# A minibinder for ParE from Inquilinus

The target is the plasmid stabilization protein ParE from Inquilinus.

Target sequence: MARRRWQVRLTVEAEQDLVSIIAWTRRTFSASQARRYNETIIRAAAILANGPSVLGSIARDGVRPGIRTLHIAKSGRAGRHLLIYRQAGDNLITVLRILHDAMDLAQHLPADDDAE

Starting binder, the first baseline: QNYYLDEKEVRKEYLRLKKYAKKYYKENGKIPDIKEVEKKFPLIKKAMGSEEAVRFFVENILEE

The predicted pose of the binder on its target:
Amino acid sequence: MARRRWQVRLTVEAEQDLVSIIAWTRRTFSASQARRYNETIIRAAAILANGPSVLGSIARDGVRPGIRTLHIAKSGRAGRHLLIYRQAGDNLITVLRILHDAMDLAQHLPADDDAE
Amino acid sequence: QNYYLDEKEVRKEYLRLKKYAKKYYKENGKIPDIKEVEKKFPLIKKAMGSEEAVRFFVENILEE
Repeated sequence: MARRRWQVRLTVEAEQDLVSIIAWTRRTFSASQARRYNETIIRAAAILANGPSVLGSIARDGVRPGIRTLHIAKSGRAGRHLLIYRQAGDNLITVLRILHDAMDLAQHLPADDDAE
Repeated sequence: QNYYLDEKEVRKEYLRLKKYAKKYYKENGKIPDIKEVEKKFPLIKKAMGSEEAVRFFVENILEE
């Protein structure tokens, strides 16, 4: 009975979200603050290697079936963003977006179907 | 992301906070009272979202 680690992958859209968040932080504050915030986001994403239903994750089936969110503050460091993700296979979690926690989740999710 | 926040105004406040926090630390050997930081720098408070987030932010400034 081997313990299973999940693969965590960001979509192109989530990668673009991350780049935008870090660029804003660097422009507005500093490179040091941007690096620390990047580490916070990565640390939160690493939590998902433990599985899609980790402590602090919230099912969002009412917005879109199969969607879950994890607030990056669950990493143990302060933050204002959500990881928006779904299970994409037996051992794969795909992070679809990284959105500010003030954003309307339904308005900012990619289309559920053939959007690739 | 600068959702609801004017980037230029937030940056002005950040630069003021940096000067304030470093001077305070030099004079007192500790970080400023975070409630006073929130009061003096409301855009930083809004950007960070909580007292705890503001505290970490100030600590990061001082760890250069």

The structures and binding effects described here are all computed predictions; none has been measured in an experiment.

## 1. E7S and Y14I

This round makes two replacements on the binder's first helix, E7S and Y14I. Together they are predicted to be severely damaging, and the starting design remains the baseline. In that design, binder E7 forms a salt bridge with target R27, and binder Y14 lies against target F29. With S7 and I14, the model no longer places either side chain with confidence. A likely reason is that serine has no charge to offer R27, though the pair cannot show how much of the loss belongs to Y14I.

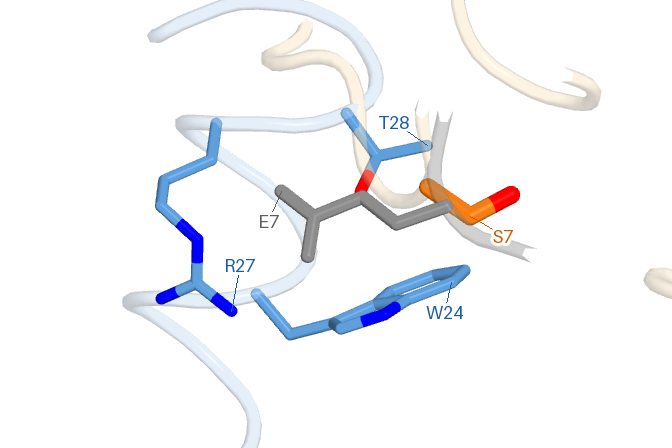
Close-up of E7S, with the variant laid onto the earlier design's pose: old side chain gray, new one orange, and target residues W24, R27 and T28 blue. Dashes in these pictures mark polar contacts in a single prediction; the discussion ignores those that don't recur across predictions.

## 2. K46E

The single replacement K46E sits on the binder's third helix. The modelled interface improves clearly, so E46 is carried forward into the new baseline. The backbone of residue 46 hydrogen-bonds to target R80 both before and after, so that contact does not account for the gain. What changes is the side chain's charge, from positive to negative, and this probably suits the neighborhood of a target arginine better. Contacts also appear at the binder's N-terminus: Q1 now rests on target W24 and bonds through its backbone to H81, while N2 hydrogen-bonds to H100.

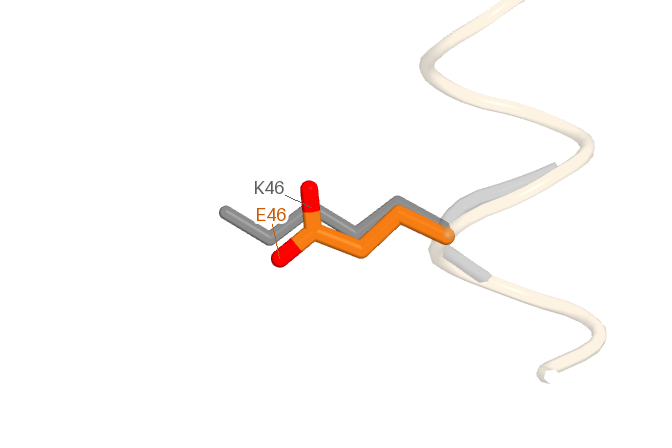
Close-up of K46E, old side chain gray and new one orange, with no target residue close enough to be drawn.

## 3. Y3M and F57L

Y3M changes the N-terminal loop and F57L the fourth helix. The pair comes out far behind in the prediction, and the baseline stands. Oddly, both positions keep their listed contacts. Binder residue 3 still touches target H100 and M103, and residue 57 still lies against F29 and Q33, with its backbone bonded to Q33. The visible losses are nearby, where Q1 and N2 give up their contacts with target W24, H81 and H100. Both replacements remove an aromatic ring, which may matter, but the contacts alone do not explain so large a drop.

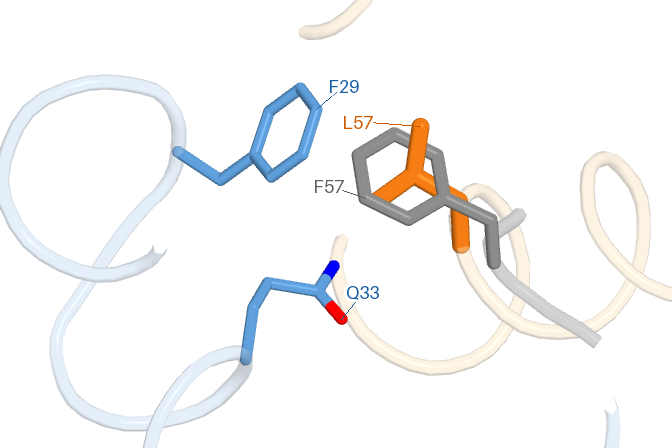
Close-up of F57L, with target residues F29 and Q33.

## 4. Y4H and Y14L

Here Y4H alters the N-terminal loop and Y14L the first helix. Predicted affinity is much lower, and neither replacement is kept. In the baseline, binder Y4 makes only marginal contact with target R80, H100 and A102, whereas Y14 sits firmly against F29. In the variant, neither H4 nor L14 has a reliably modelled position. Leucine is greasy but lacks tyrosine's aromatic ring, so a poorer match to F29 is a reasonable suspicion. The round does not separate the two effects.

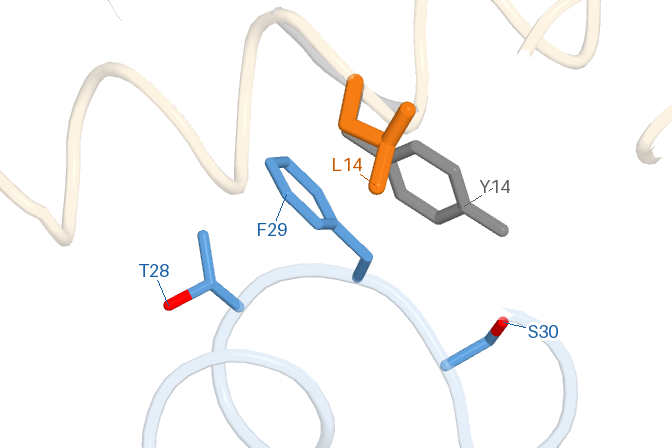
Close-up of Y14L, with the variant laid onto the earlier design's pose, and target residues T28, F29 and S30.

## 5. I31M

I31M falls in a binder loop away from the interface. It is predicted to be strongly damaging, and I31 stays. Neither the isoleucine nor the methionine makes a lasting contact with the target, so the interface offers no direct explanation. One possibility is that the more flexible methionine fits less well within the binder itself, but the contacts cannot confirm it.

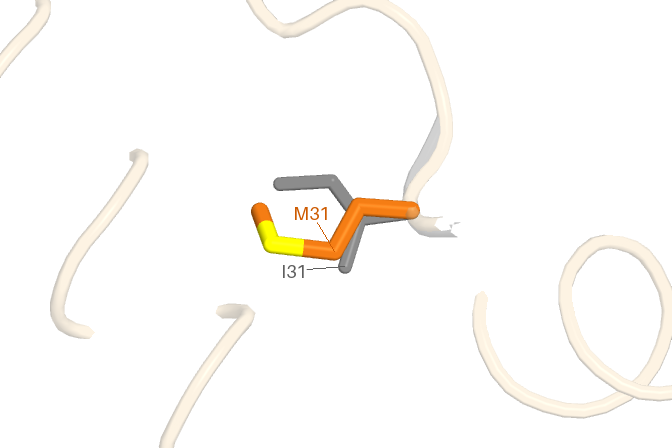
Close-up of I31M, with no target residue close enough to be drawn.

## 6. E7Q

E7Q tests a single position on the first helix, replacing a charged side chain with a neutral one of similar size. The variant scores far below the baseline. Before the change, binder E7 holds target R27 in a salt bridge and also touches T28. Afterwards Q7 hydrogen-bonds to T28, but the link to R27 is gone. The whole pose shifts as well, and the N-terminal contacts of Q1 and N2 with target W24, H81 and H100 disappear. Since size barely changes, the lost negative charge is the likeliest cause.

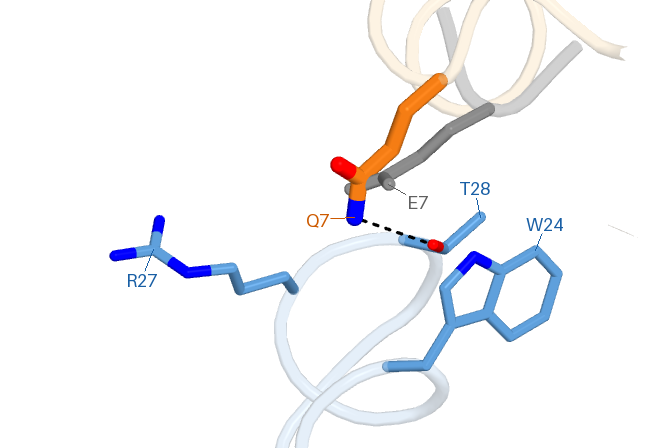
Close-up of E7Q, with target residues W24, R27 and T28.

## 7. R11S

One helical turn further along, R11S shortens a long, charged side chain. The modelled interface deteriorates badly, and R11 is retained. In the baseline, the side chain of binder R11 hydrogen-bonds to the backbone of target T28 and F29 and lies along T28. S11 has no dependable modelled placement. Serine is probably too short to take over those backbone bonds, even though it is polar.

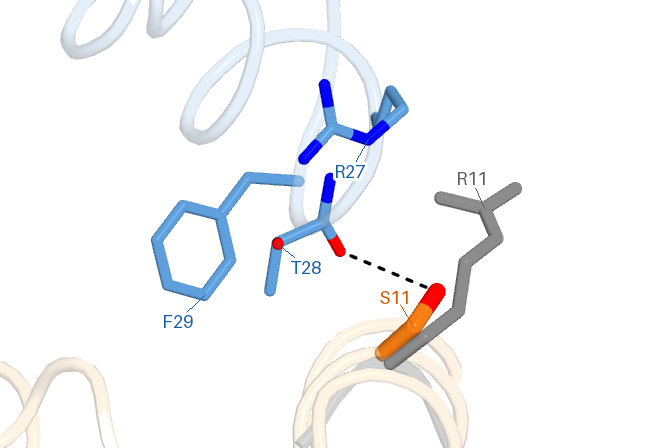
Close-up of R11S, with target residues R27, T28 and F29.

## 8. E7Q and G49H

E7Q returns, now accompanied by G49H in the loop before the fourth helix. The combination is again predicted to be severely damaging. Q7 contacts target T28 but loses the salt bridge with R27. Meanwhile H49 gains a good deal: it touches target A73, A78 and R80, and its side chain hydrogen-bonds to the backbone of G79, where G49 had made only slight contact with R80. Binder A53 also moves onto A78, while N2 leaves W24. The extra contacts apparently do not make up for the missing charge at position 7. Whether G49H helps or hurts by itself remains open.

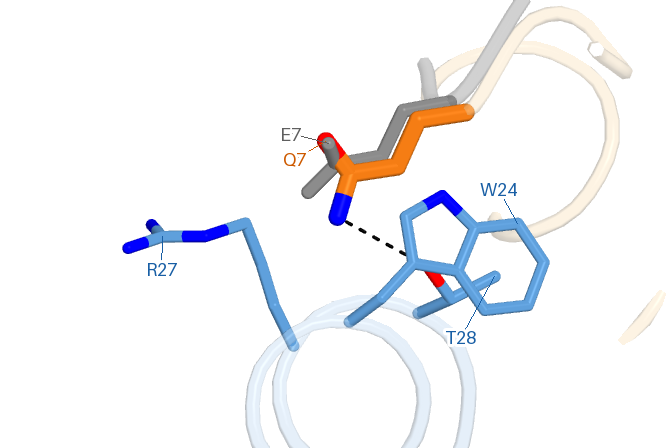
Close-up of E7Q, with target residues W24, R27 and T28.

## 9. A53R

A53R puts a large, positively charged side chain on the fourth helix, where a small one had been. Predicted affinity is lower, by a plain margin, and A53 remains. The alanine hardly meets target A78. The arginine reaches much more: it touches A78, G79 and R80, hydrogen-bonds to the backbone of G79 and forms a salt bridge with D101. It also brings its positive charge close to that of target R80, a probable penalty. Elsewhere, binder N60 loses its contacts with target S32 and Q33. More contacts, in this case, do not mean a better prediction.

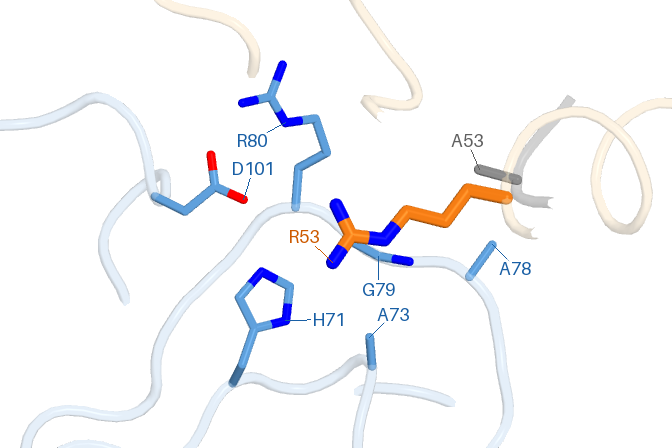
Close-up of A53R, with target residues H71, A73, A78, G79, R80 and D101.

## 10. F57K

F57K replaces an aromatic side chain on the fourth helix with a charged one. This is predicted to be highly damaging, and F57 stays in the baseline. Binder F57 lies against target F29 and Q33, and its backbone bonds to Q33. With lysine, the model gives no trustworthy position for the residue. A charged, non-aromatic side chain is likely a poor partner for the ring of F29. No other replacement is involved, so the loss belongs to this one.

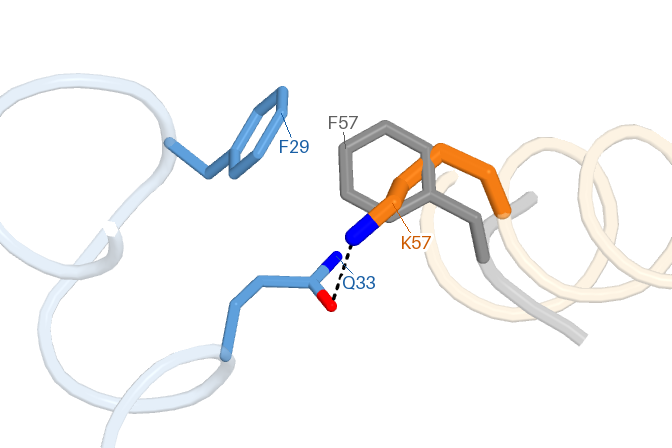
Close-up of F57K, with target residues F29 and Q33.

## 11. Q1N and V10S

Q1N shortens the first residue of the binder, and V10S swaps a greasy side chain on the first helix for a small polar one. The pair falls behind the baseline in the prediction, clearly but not drastically. Binder Q1 had rested on target I21 and W24, with a backbone bond to H81; N1 only just reaches M103. V10 had lain against T28 and F29, and S10 merely brushes them. N2 also loses W24 and H100, while binder I44 gains F29 and A53 gains A78. Reduced greasy contact with F29 may contribute, but the two replacements cannot be told apart.

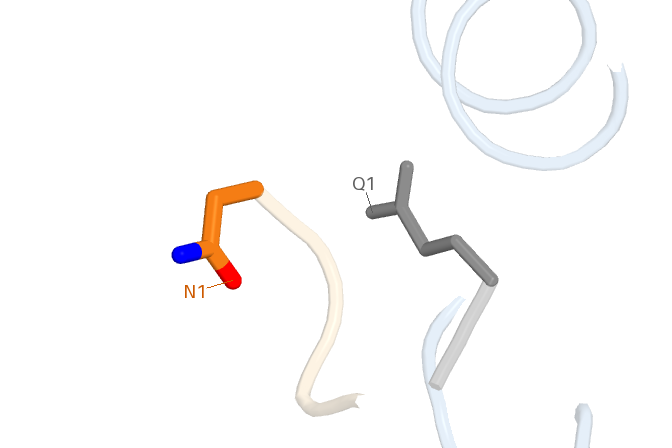
Close-up of Q1N, with the old binder laid onto the new pose and no target residue close enough to be drawn.

## 12. Y14N and F57M

Y14N and F57M change two aromatic residues on different helices, the first and the fourth. Predicted affinity drops sharply, and both aromatics are kept. In the baseline, binder Y14 and F57 both lie against target F29, and F57 also contacts Q33. Neither N14 nor M57 is placed with any certainty. Losing two rings beside the same target phenylalanine is a plausible cause, although the round cannot divide the damage between them.

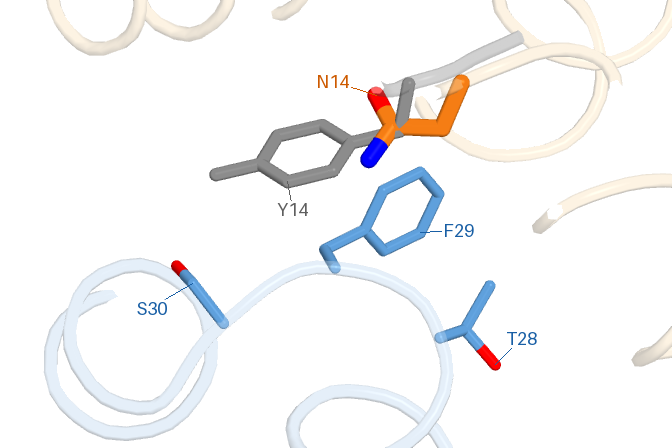
Close-up of Y14N, with target residues T28, F29 and S30.

## 13. Y4P and F56E

Y4P alters the N-terminal loop, and F56E places a negative charge on the fourth helix. The variant comes out ahead in the prediction by a plain margin, so P4 and E56 join E46 in the new baseline. P4 makes no lasting contact, but Y4 had offered little to begin with. F56 had only skimmed target R36 and A78. E56 forms a salt bridge with R36, and its side chain hydrogen-bonds to the backbone of A78. Some contacts go: Y3 with M103, the backbone bond from F57 to Q33, and N60 with S32. The new charge pairing is the likelier source of the gain, but Y4P is not tested separately.

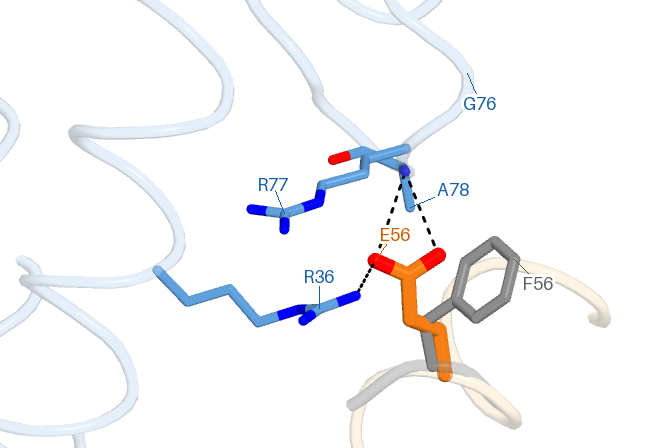
Close-up of F56E, with target residues R36, G76, R77 and A78.

## 14. E9K

E9K reverses a charge on the first helix. It is predicted to be tolerated, scoring about level with the baseline, and E9 is kept. Neither the glutamate nor the lysine makes a steady contact with the target. The side chain is probably too remote from the interface for its charge to count for much.

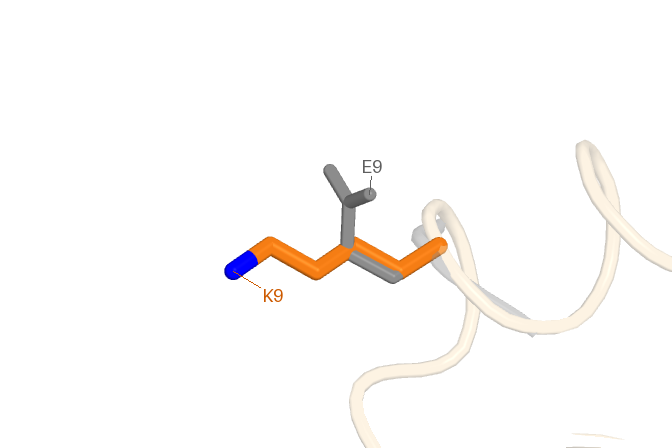
Close-up of E9K, with no target residue close enough to be drawn.

## 15. E7R and F57W

E7R reverses the charge at position 7, while F57W exchanges one aromatic side chain for a larger one. The modelled interface deteriorates plainly, and neither is adopted. R7 touches target W24, R27 and T28 and hydrogen-bonds to the backbone of R27, but it replaces a salt bridge with two like charges side by side. That is the probable weakness. W57 keeps F29 and Q33 and regains the backbone bond to Q33. Binder Y14 and N60 also gain hydrogen bonds to Q33, and Q1 now touches M103. The effect of tryptophan alone is therefore unresolved.

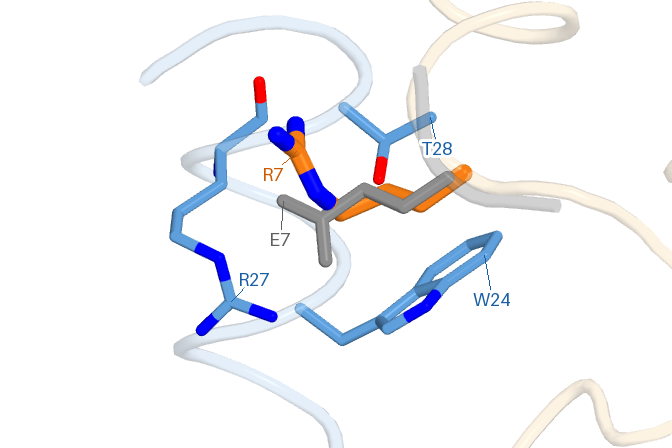
Close-up of E7R, with target residues W24, R27 and T28.

## 16. A53G

A53G trims an already small side chain on the fourth helix. The prediction barely moves, and A53 stays. Both alanine and glycine make only faint contact with target A78, so little is at stake in the side chain itself. Nearby, binder F57 recovers its backbone bond to Q33, and N60 trades its hydrogen bond to R36 for contacts with Q33. These shifts seem to balance out.

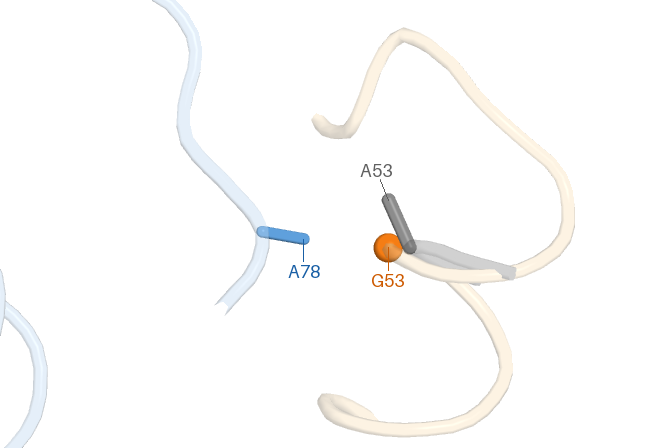
Close-up of A53G, with target residue A78.

## 17. M48Q and A53G

A53G appears again, this time with M48Q on the third helix. The pair is predicted to be tolerated, with no meaningful difference from the baseline, which is left unchanged. Binder M48 rests on target F29, whereas Q48 only skims F29 and R80. E7 gains contact with T28, F57 regains its backbone bond to Q33, and N60 exchanges R36 for S32. Because A53G alone is also neutral, M48 is probably not critical, perhaps because other binder residues still cover F29.

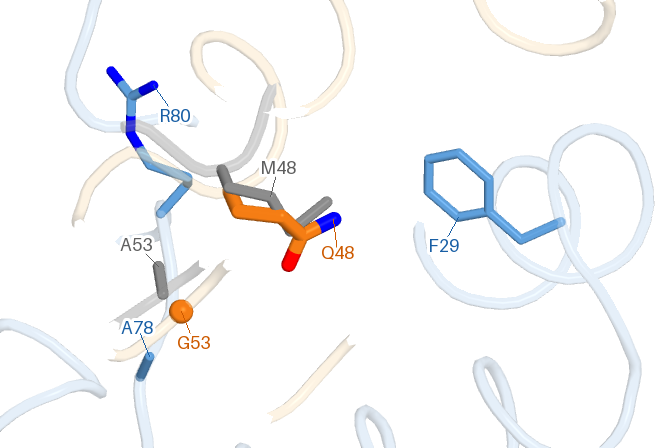
Close-up of M48Q and A53G, with target residues F29, A78 and R80.

## The final design

The best design is the baseline from round 13, which carries K46E, Y4P and F56E. Its predicted affinity is far higher than that of the starting binder.

Final binder: QNYPLDEKEVRKEYLRLKKYAKKYYKENGKIPDIKEVEKKFPLIKEAMGSEEAVREFVENILEE

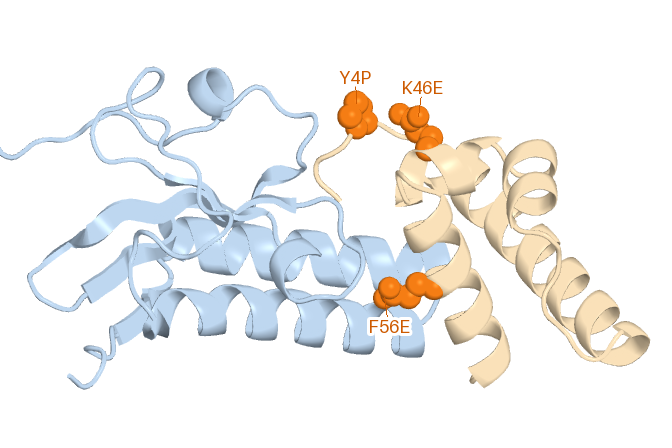
The whole final complex, with the target pale blue, the binder pale orange, and the side chains that differ from the start shown as orange spheres.

## What this target wants from a binder

The predictions favor negative charge opposite the target's arginines. Position 7 is the clearest case: glutamate pairs with R27, and the neutral glutamine does much worse by itself. Serine and arginine also lose there, though each comes with a second replacement. Glutamate at 46, near R80, helps on its own. Glutamate at 56, facing R36, arrives in a successful pair and is probably useful.

Target F29 favors a greasy, largely aromatic surround. F57 matters most clearly, since lysine alone fails there; leucine, methionine and tryptophan appear only in losing pairs. Y14 looks important too, but it is never changed alone. The same caution applies to V10 and Q1, which lose together. Position 11 needs a long side chain that can hydrogen-bond to the target's backbone, as arginine does and serine does not.

Position 53 is best kept small: alanine and glycine score alike, while arginine is worse despite its many contacts. Positions 9 and 48 appear more forgiving. I31 deserves care even though it never touches the target. Above all, the predictions advise against placing positive charge beside R27 or R80, and against judging a replacement by its number of contacts.